# Designing a minibinder against an Immunity protein 35 domain-containing protein

The surface this binder covers on its target, an Immunity protein 35 domain-containing protein, is mostly loop. It offers exposed backbone and small residues in the middle, with a methionine, several aromatic rings and a few charges around them.

Target sequence: MARRRRDPETLISIESARQIAEQFLDAEVRGRFSYPIVIVDYAVKDLNDVYVFPYNGKAYVEADDWHQAMAGNSPVVVDKRTGEARFSA

Starting binder, 90 residues: MKIKLIAPEDIKGDKYVLFKLDEEDELTIIIYPSEEEAEKAKAEAEEEEGEEEEEENRKWHIMAFNVNEGGSEELAMKQLLEVILKKLNQ

Here is the predicted structure of the unmutated complex.
């Protein structure tokens, strides 16, 4: 059986991780809101073992429309090796 | 600035926040367990006060407050305050 583990140097790219986070938001978040939810790209963090993708209402992020603002929501975290997505603690 | 916070004992899950900065620069923040309760409270407050606020940032506002299961309530409250203050300083 072919080996499936990743080399440290073949970590998931931030672009691939972002797509994983988008799918996570589709599954876990977007169904609860009537307005679009987007990743806050300027607040994305690239840590040692994970990427951190904060998210909020599109109109809030792009135009300061506070009616689409949310607070308290945990960012999406994507593991650089496995691609596992979860909410941050 | 003085901050008046009224919150349920359990703030996790899908909550809604009603807030206002008054003319004396006191910030009232009230966390409701549902959108329906927050909207009702907002309507009642607006009706009882009877006046239209001149500045947008001094009107009553509602926003979502969503603390995921397993999330830090302390960090969530800090983020809530940051968002509210950003709105009020516009």
């Amino acid at each position: 059986m072919a080996r499936r583990r990743r080399d440290p140097e073949t970590l998931i790219s931030i672009e691939s991780a972002r797509q994983i986070a988008e799918q996570f938001l589709d599954a876990e978040v977007r169904g609860r809101f009537s307005y679009p939810i987007v990743i806050v790209d300027y607040a994305v963090k690239d840590l040692n073992d994970v990427y951190v993708f904060p998210y909020n209402g599109k109109a809030y992020v792009e135009a300061d429309d506070w009616h689409q603002a949310m607070a308290g929501n945990s960012p999406v975290v994507v593991d650089k090796r496995t691609g596992e997505a979860r909410f941050s603690a | 600035m003085k901050i008046k916070l009224i919150a349920p004992e359990d703030i996790k899950g899908d909550k809604y926040v009603l807030f206002k900065l008054d003319e004396e620069d006191e910030l009232t923040i009230i966390i409701y367990p549902s959108e329906e309760e927050a909207e009702k409270a907002k309507a009642e407050a607006e009706e009882e006060e009877g006046e239209e606020e001149e500045e947008e940032n001094r009107k009553w506002h509602i926003m979502a407050f969503n603390v995921n299961e397993g999330g830090s309530e302390e960090l969530a409250m800090k983020q809530l305050l940051e968002v509210i203050l950003k709105k009020l300083n516009q």

All structures and binding effects here are computed, so however plausible they look, none is a measurement.

The binder's fourth strand makes backbone hydrogen bonds with target Ala71 and Asn73, and the following loop reaches target Ser74 and Phe87. Its second helix lies over target Trp66, Ala71 and Gly72, while binder Asp14 forms a salt bridge with target Arg32. Every substitution is in the binder, and each mutant is built on the running best, initially the starting design.

## Gln79Phe

With Gln79Phe in place, the binder is predicted to underperform the running best. From the second helix, Gln79 rests against target Ala71 and hydrogen-bonds to the backbone of target Gly72. Phenylalanine's side chain cannot make that bond, which may explain the loss, but the mutant has no reliable modelled pose to check.

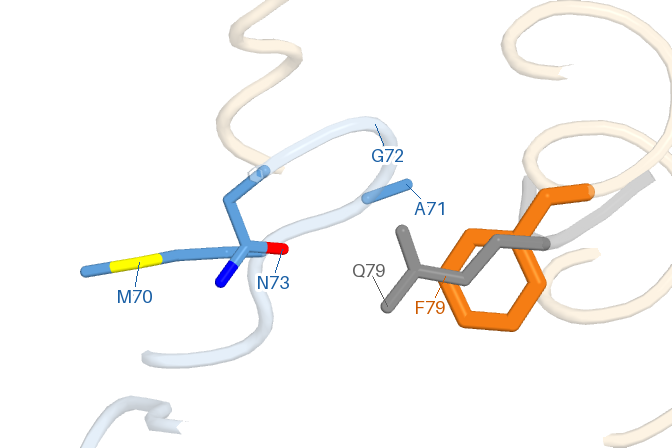
Gln79Phe beside target Met70, Ala71, Gly72 and Asn73, with the old side chain gray, the new one orange and target residues blue. Only one of the repeated predictions is pictured each time, with dashes for its possible hydrogen bonds; only those that persist from model to model count as bonds in the text.

## Asn66Leu/Leu80Tyr/Lys86Trp

Carrying Asn66Leu/Leu80Tyr/Lys86Trp, the modelled complex appears far less stable than the running best. Beforehand, binder Asn66 pairs with the target backbone, Leu80 touches target Ala71, and Lys86 forms a salt bridge with target Asp64. The mutant cannot be placed with confidence, so the lost charge and the bulky rings on the helix are only suspects.

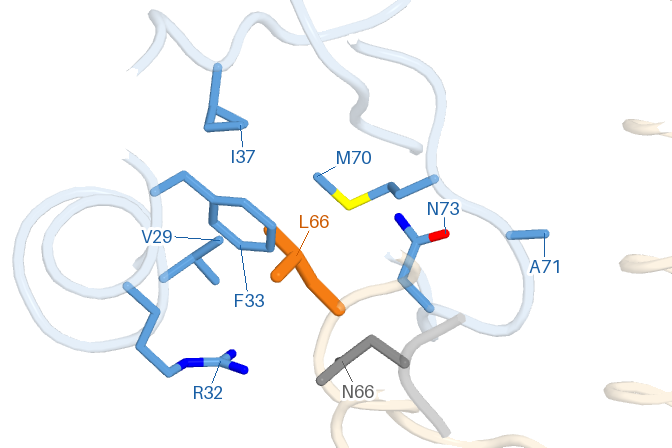
Asn66Leu, overlaid on the earlier design's pose, near target Arg32, Phe33, Met70 and Asn73.

## Gln90Met

Gln90Met gives essentially no change in predicted affinity and is not kept. The binder's terminal Gln90 only grazes target Asp64, and methionine finds no lasting contact, so there seems little to lose or gain.

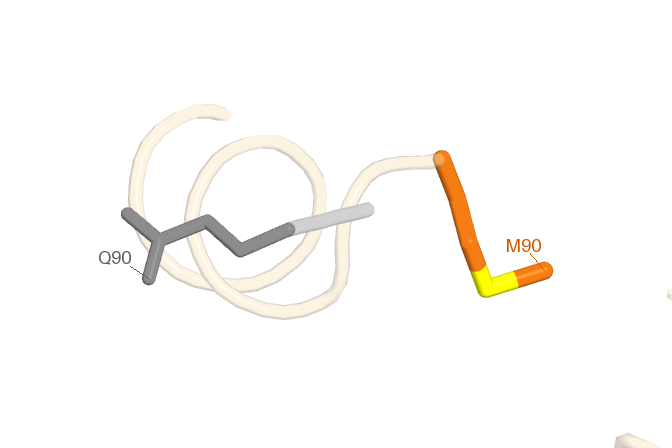
Gln90Met, with the old binder overlaid on the new pose and no target residue near enough to draw.

## Asn66Pro

With Asn66Pro in place, the binder is predicted to outperform the running best by a wide margin. In the fourth strand, Asn66 makes backbone hydrogen bonds with target Ala71 and Asn73. Proline instead nestles against target Phe33, Met70 and Asn73, and binder Val83 gains contact with target Ala71.

Proline is usually risky in a strand because it lacks a backbone NH. Here, nonpolar packing and perhaps a stiffer backbone apparently outweigh the lost bonds. This mutant becomes the running best.

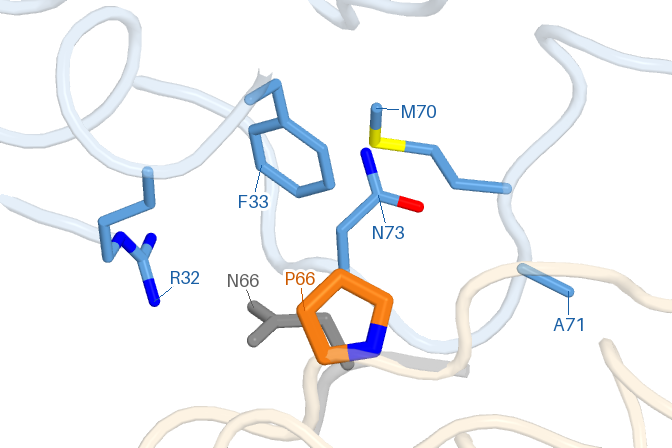
Asn66Pro among target Arg32, Phe33, Met70, Ala71 and Asn73.

## Met63Val

Carrying Met63Val, the modelled complex appears about as stable as the running best. At this strand position, valine keeps methionine's contacts with target Trp66, Ala69 and Met70 but loses Ala71, while binder Phe19 now reaches target Trp66. A shorter hydrophobic side chain seems sufficient, but with no gain, Met63 stays.

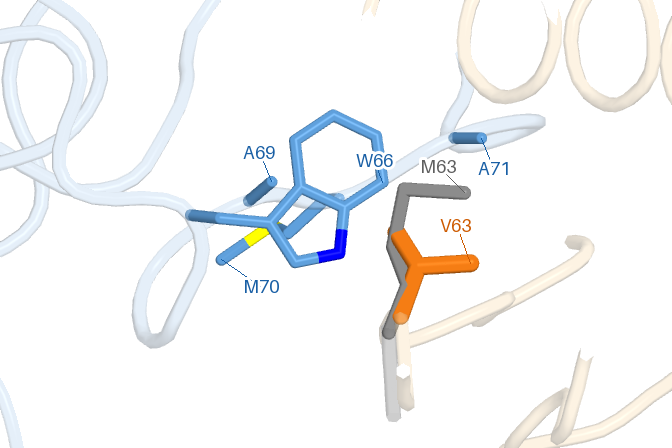
Met63Val beside target Trp66, Ala69, Met70 and Ala71.

## Asp14Ala/Met63Arg/Ala64Leu

Asp14Ala/Met63Arg/Ala64Leu brings a large loss in predicted affinity. It removes the salt bridge to target Arg32, puts a charge where binder Met63 meets target Trp66 and Met70, and enlarges binder Ala64, which sits against target Met70. Any of these could hurt, and no trustworthy pose emerges to help distinguish them.

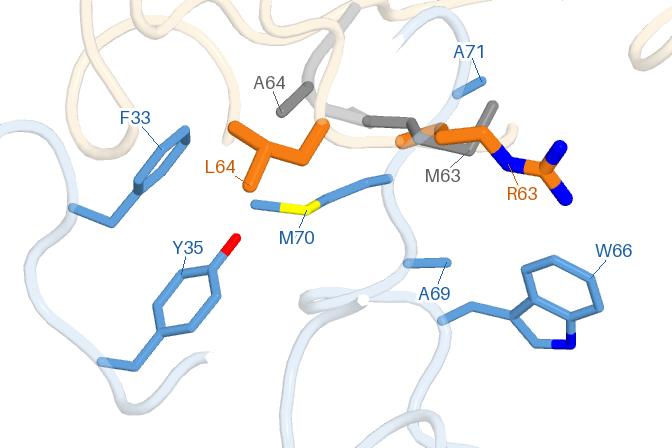
Met63Arg/Ala64Leu near target Phe33, Tyr35, Trp66 and Met70.

## Ile3Val/Pro66Ala/Gly70Ile

With Ile3Val/Pro66Ala/Gly70Ile in place, the binder is expected to fall far short of the running best. Binder position 3 has no persistent target contact either way, and Ile70 in the loop picks up target Phe87. Binder Ala66 restores the backbone hydrogen bonds and still touches target Met70, but loses target Phe33, and binder Val83 leaves target Ala71. Losing proline is the likeliest cause, though it is not isolated here.

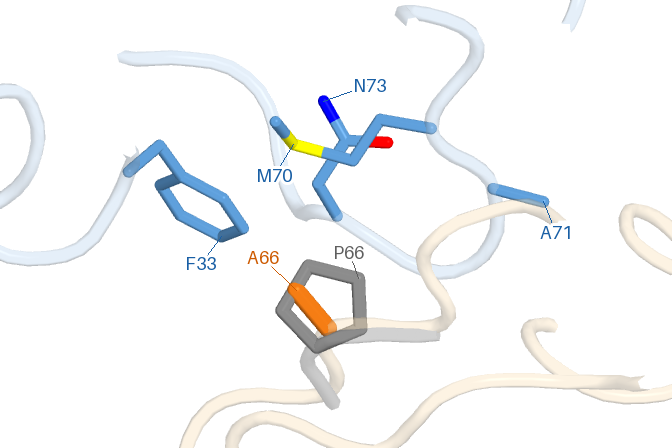
Pro66Ala beside target Phe33, Met70, Ala71 and Asn73.

## Ala64His/Val83Tyr/Lys87Leu

Carrying Ala64His/Val83Tyr/Lys87Leu, the modelled complex appears much less stable than the running best. Binder His64 keeps the backbone pairing, adds target Phe33 and hydrogen-bonds to target Tyr35. On the helix, Tyr83 trades target Trp66 for Tyr60, while Leu87 stays on target Trp66. Binder Pro66 loses target Asn73. These contacts do not readily explain so large a drop, although the bigger side chains may strain the fit.

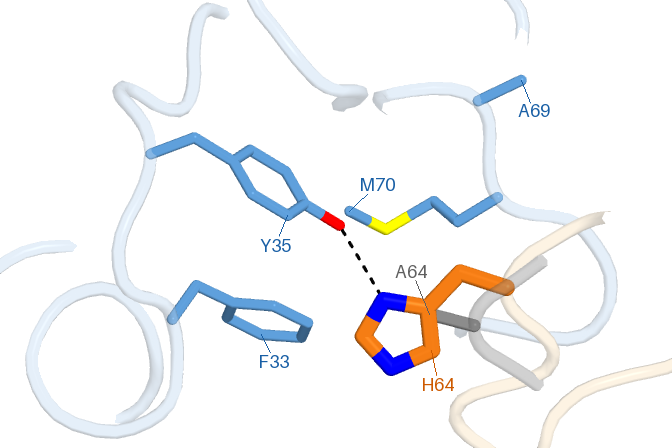
Ala64His near target Phe33, Tyr35, Ala69 and Met70.

## Gly71Ser/Gln79Asn/Lys87Tyr

Gly71Ser/Gln79Asn/Lys87Tyr yields a gain in predicted affinity. In the binder's loop, Ser71 hydrogen-bonds to target Ser74, which glycine only brushes. Binder Asn79 keeps the bond to the backbone of target Gly72 and shifts its packing from target Ala71 to Gly72. Binder Tyr87 takes over lysine's contact with target Trp66, now joined by binder Lys86.

Short polar groups plausibly suit the target's exposed loop, and an aromatic ring its tryptophan, but no single substitution can take the credit. All three pass into the new running best, alongside Pro66.

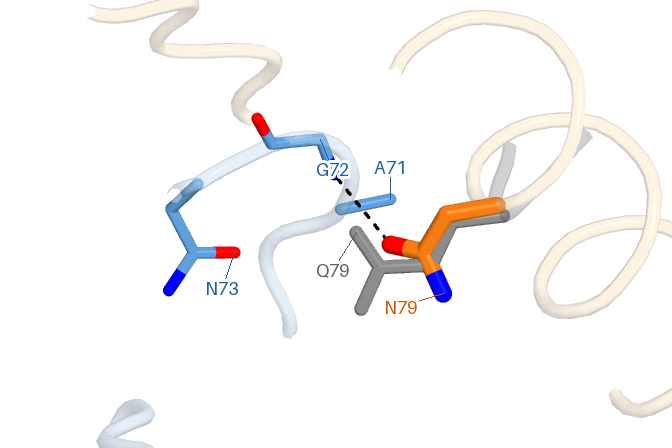
Gln79Asn beside target Ala71, Gly72 and Asn73.

## Pro66Asn/Gly70Ser/Tyr87Lys

With Pro66Asn/Gly70Ser/Tyr87Lys in place, the binder is predicted to do far worse than the running best. Binder Asn66 exchanges proline's packing for backbone hydrogen bonds, and Ser70 hardly reaches the target. Binder Lys87 still meets target Trp66, but binder Lys86 loses its packing there and Gln90 its hydrogen bond. Both reversions may contribute, consistent with the earlier gains.

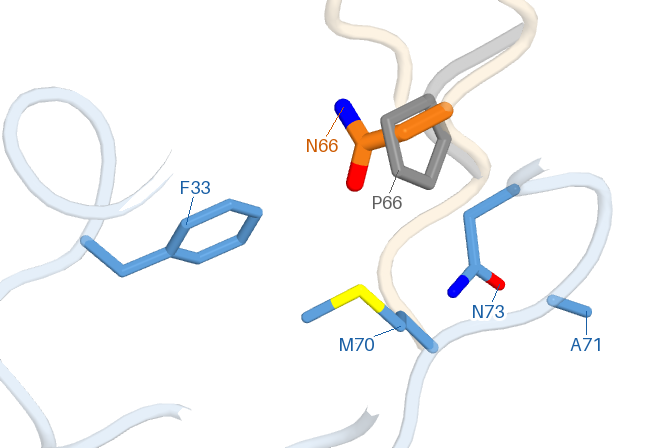
Pro66Asn beside target Phe33, Met70, Ala71 and Asn73.

## Ala64Gly

Carrying Ala64Gly, the modelled complex appears far less stable than the running best. Glycine still pairs with the target backbone, at Ala69 and Ala71, but lacks the methyl group that rests on target Met70. As a lone substitution, it shows how much one methyl can matter, probably both for packing and for holding the strand in shape.

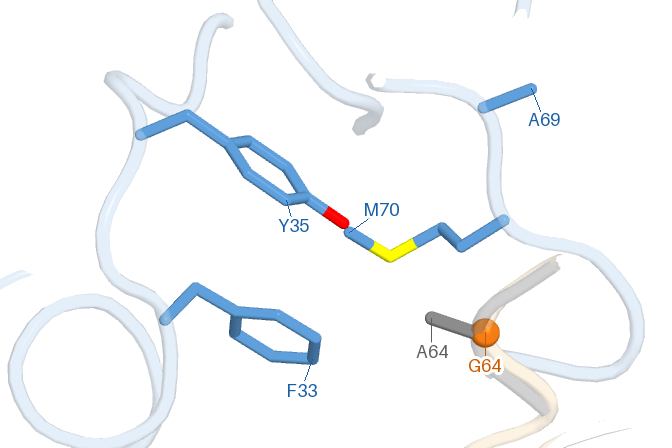
Ala64Gly near target Phe33, Tyr35, Ala69 and Met70.

## Val67Gln

Val67Gln causes a large loss in predicted affinity. Just past the binder's fourth strand, Val67 only skims target Gly72. Glutamine hydrogen-bonds to that residue's backbone, and binder Asn68 gains a bond to target Arg32, so the contacts do not explain the result. Valine may help shape the binder's loop.

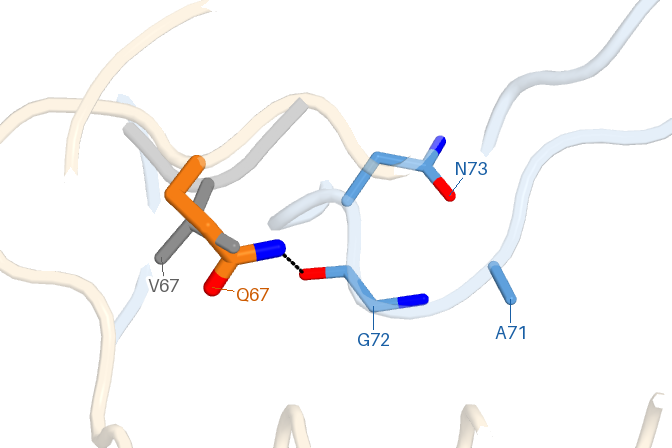
Val67Gln beside target Ala71, Gly72 and Asn73.

## Asn68Tyr

With Asn68Tyr in place, the binder is predicted to roughly match the running best. This loop position gives up a hydrogen bond to the backbone of target Ser74, keeps target Phe87 and gains packing against target Arg32. The trade looks even, and Asn68 stays.

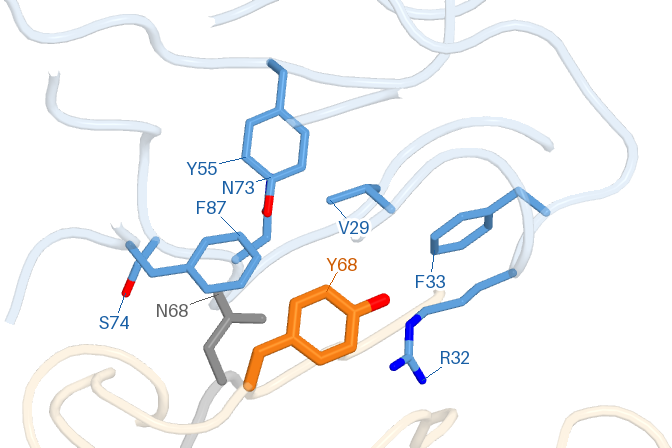
Asn68Tyr near target Arg32, Phe33, Tyr55, Ser74 and Phe87.

## Met63Ala/Ser71Phe/Tyr87Ile

Carrying Met63Ala/Ser71Phe/Tyr87Ile, the modelled complex appears much less stable than the running best. Binder Ala63 reaches only target Ala69, and Phe71 swaps the hydrogen bond to target Ser74 for packing. Binder Ile87 still touches target Trp66, but binder positions 63, 83 and 86 lose their packing on that ring, and Gln90 its bond. Uncovering the tryptophan is a plausible cause, although binder His61 gains contact with it and the lost serine may also matter.

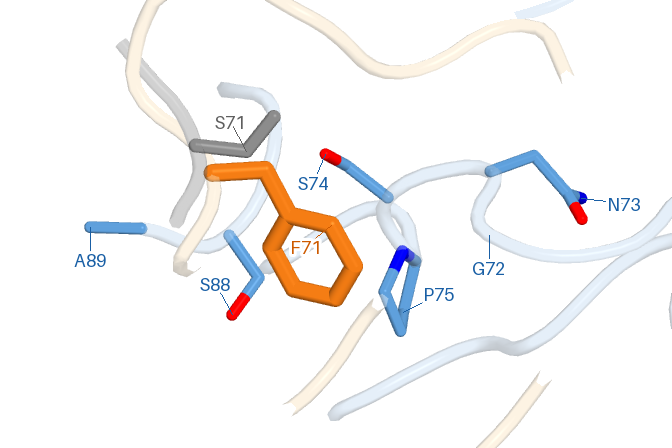
Ser71Phe near target Gly72, Asn73, Ser74 and Ala89.

## Asp14Asn/Asn79Gln/Leu81Lys

Asp14Asn/Asn79Gln/Leu81Lys shows a loss in predicted affinity. On the binder's second strand, Asn14 reduces the salt bridge with target Arg32 to a hydrogen bond and packing. Binder Gln79 loses the bond to target Gly72, even though glutamine makes it in the starting design. Position 81 has no stable target contact either way, so the weakened polar interactions are the likelier explanation.

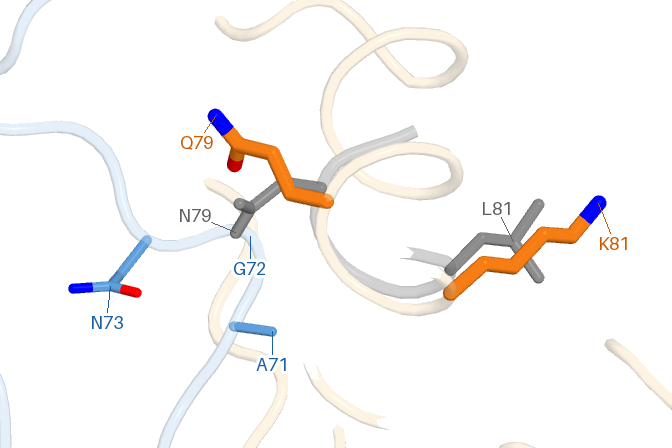
Asn79Gln/Leu81Lys with target Ala71, Gly72 and Asn73.

## Asn68Thr/Ser71Phe/Asn79Phe

With Asn68Thr/Ser71Phe/Asn79Phe in place, the binder is expected to trail the running best by a long way. Binder positions 68 and 71 still pack against the target but lose their hydrogen bonds to its Ser74. Binder Phe79 loses the bond to target Gly72 and makes only glancing contact. This stretch of the target seems to need polar partners.

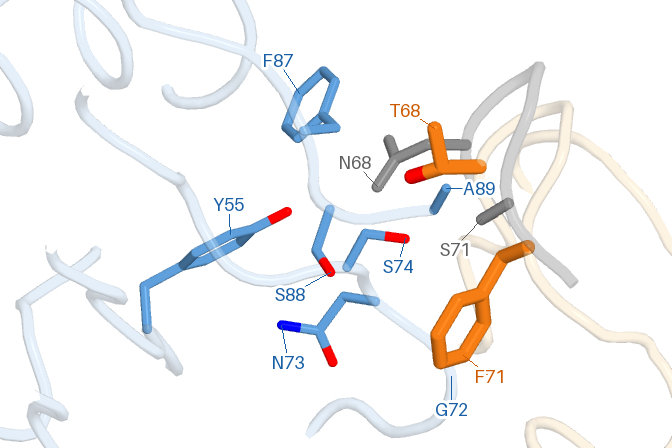
Asn68Thr/Ser71Phe near target Gly72, Ser74, Phe87 and Ala89.

## What this target wants from a binder

The best design overall carries Asn66Pro/Gly71Ser/Gln79Asn/Lys87Tyr. It is predicted to bind far better than the starting design, with a confidently modelled interface.

Final sequence: MKIKLIAPEDIKGDKYVLFKLDEEDELTIIIYPSEEEAEKAKAEAEEEEGEEEEEENRKWHIMAFPVNEGSSEELAMKNLLEVILKYLNQ

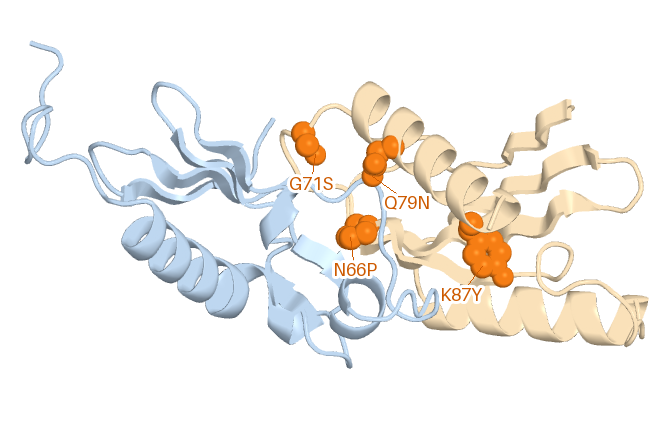
The whole final complex, with the target pale blue, the binder pale orange and side chains that differ from the start as orange spheres.

The predictions favor a binder strand that pairs with the target's loop backbone and sets compact nonpolar side chains around target Met70. The clearest evidence is for binder Pro66, which also reaches target Phe33, and for Ala64 over glycine. Larger residues at 64 fare poorly too, though only in combined mutants. Binder position 63 accepts methionine or valine.

They also favor keeping target Trp66 covered, here by binder Met63, Val83, Lys86, Tyr87 and Gln90, while binder Phe65 and Leu80 rest on target Ala71. Combined mutants suggest short hydrogen-bonding side chains at binder positions 71 and 79, facing target Ser74 and Gly72, and an acid at binder position 14 for target Arg32. Binder position 68 takes asparagine or tyrosine.

Choices the predictions disfavor in the binder include glycine at 64, glutamine at 67, phenylalanine at 79 and giving up Pro66. Extra contacts alone are a poor guide, since several mutants gain them and still lose predicted affinity.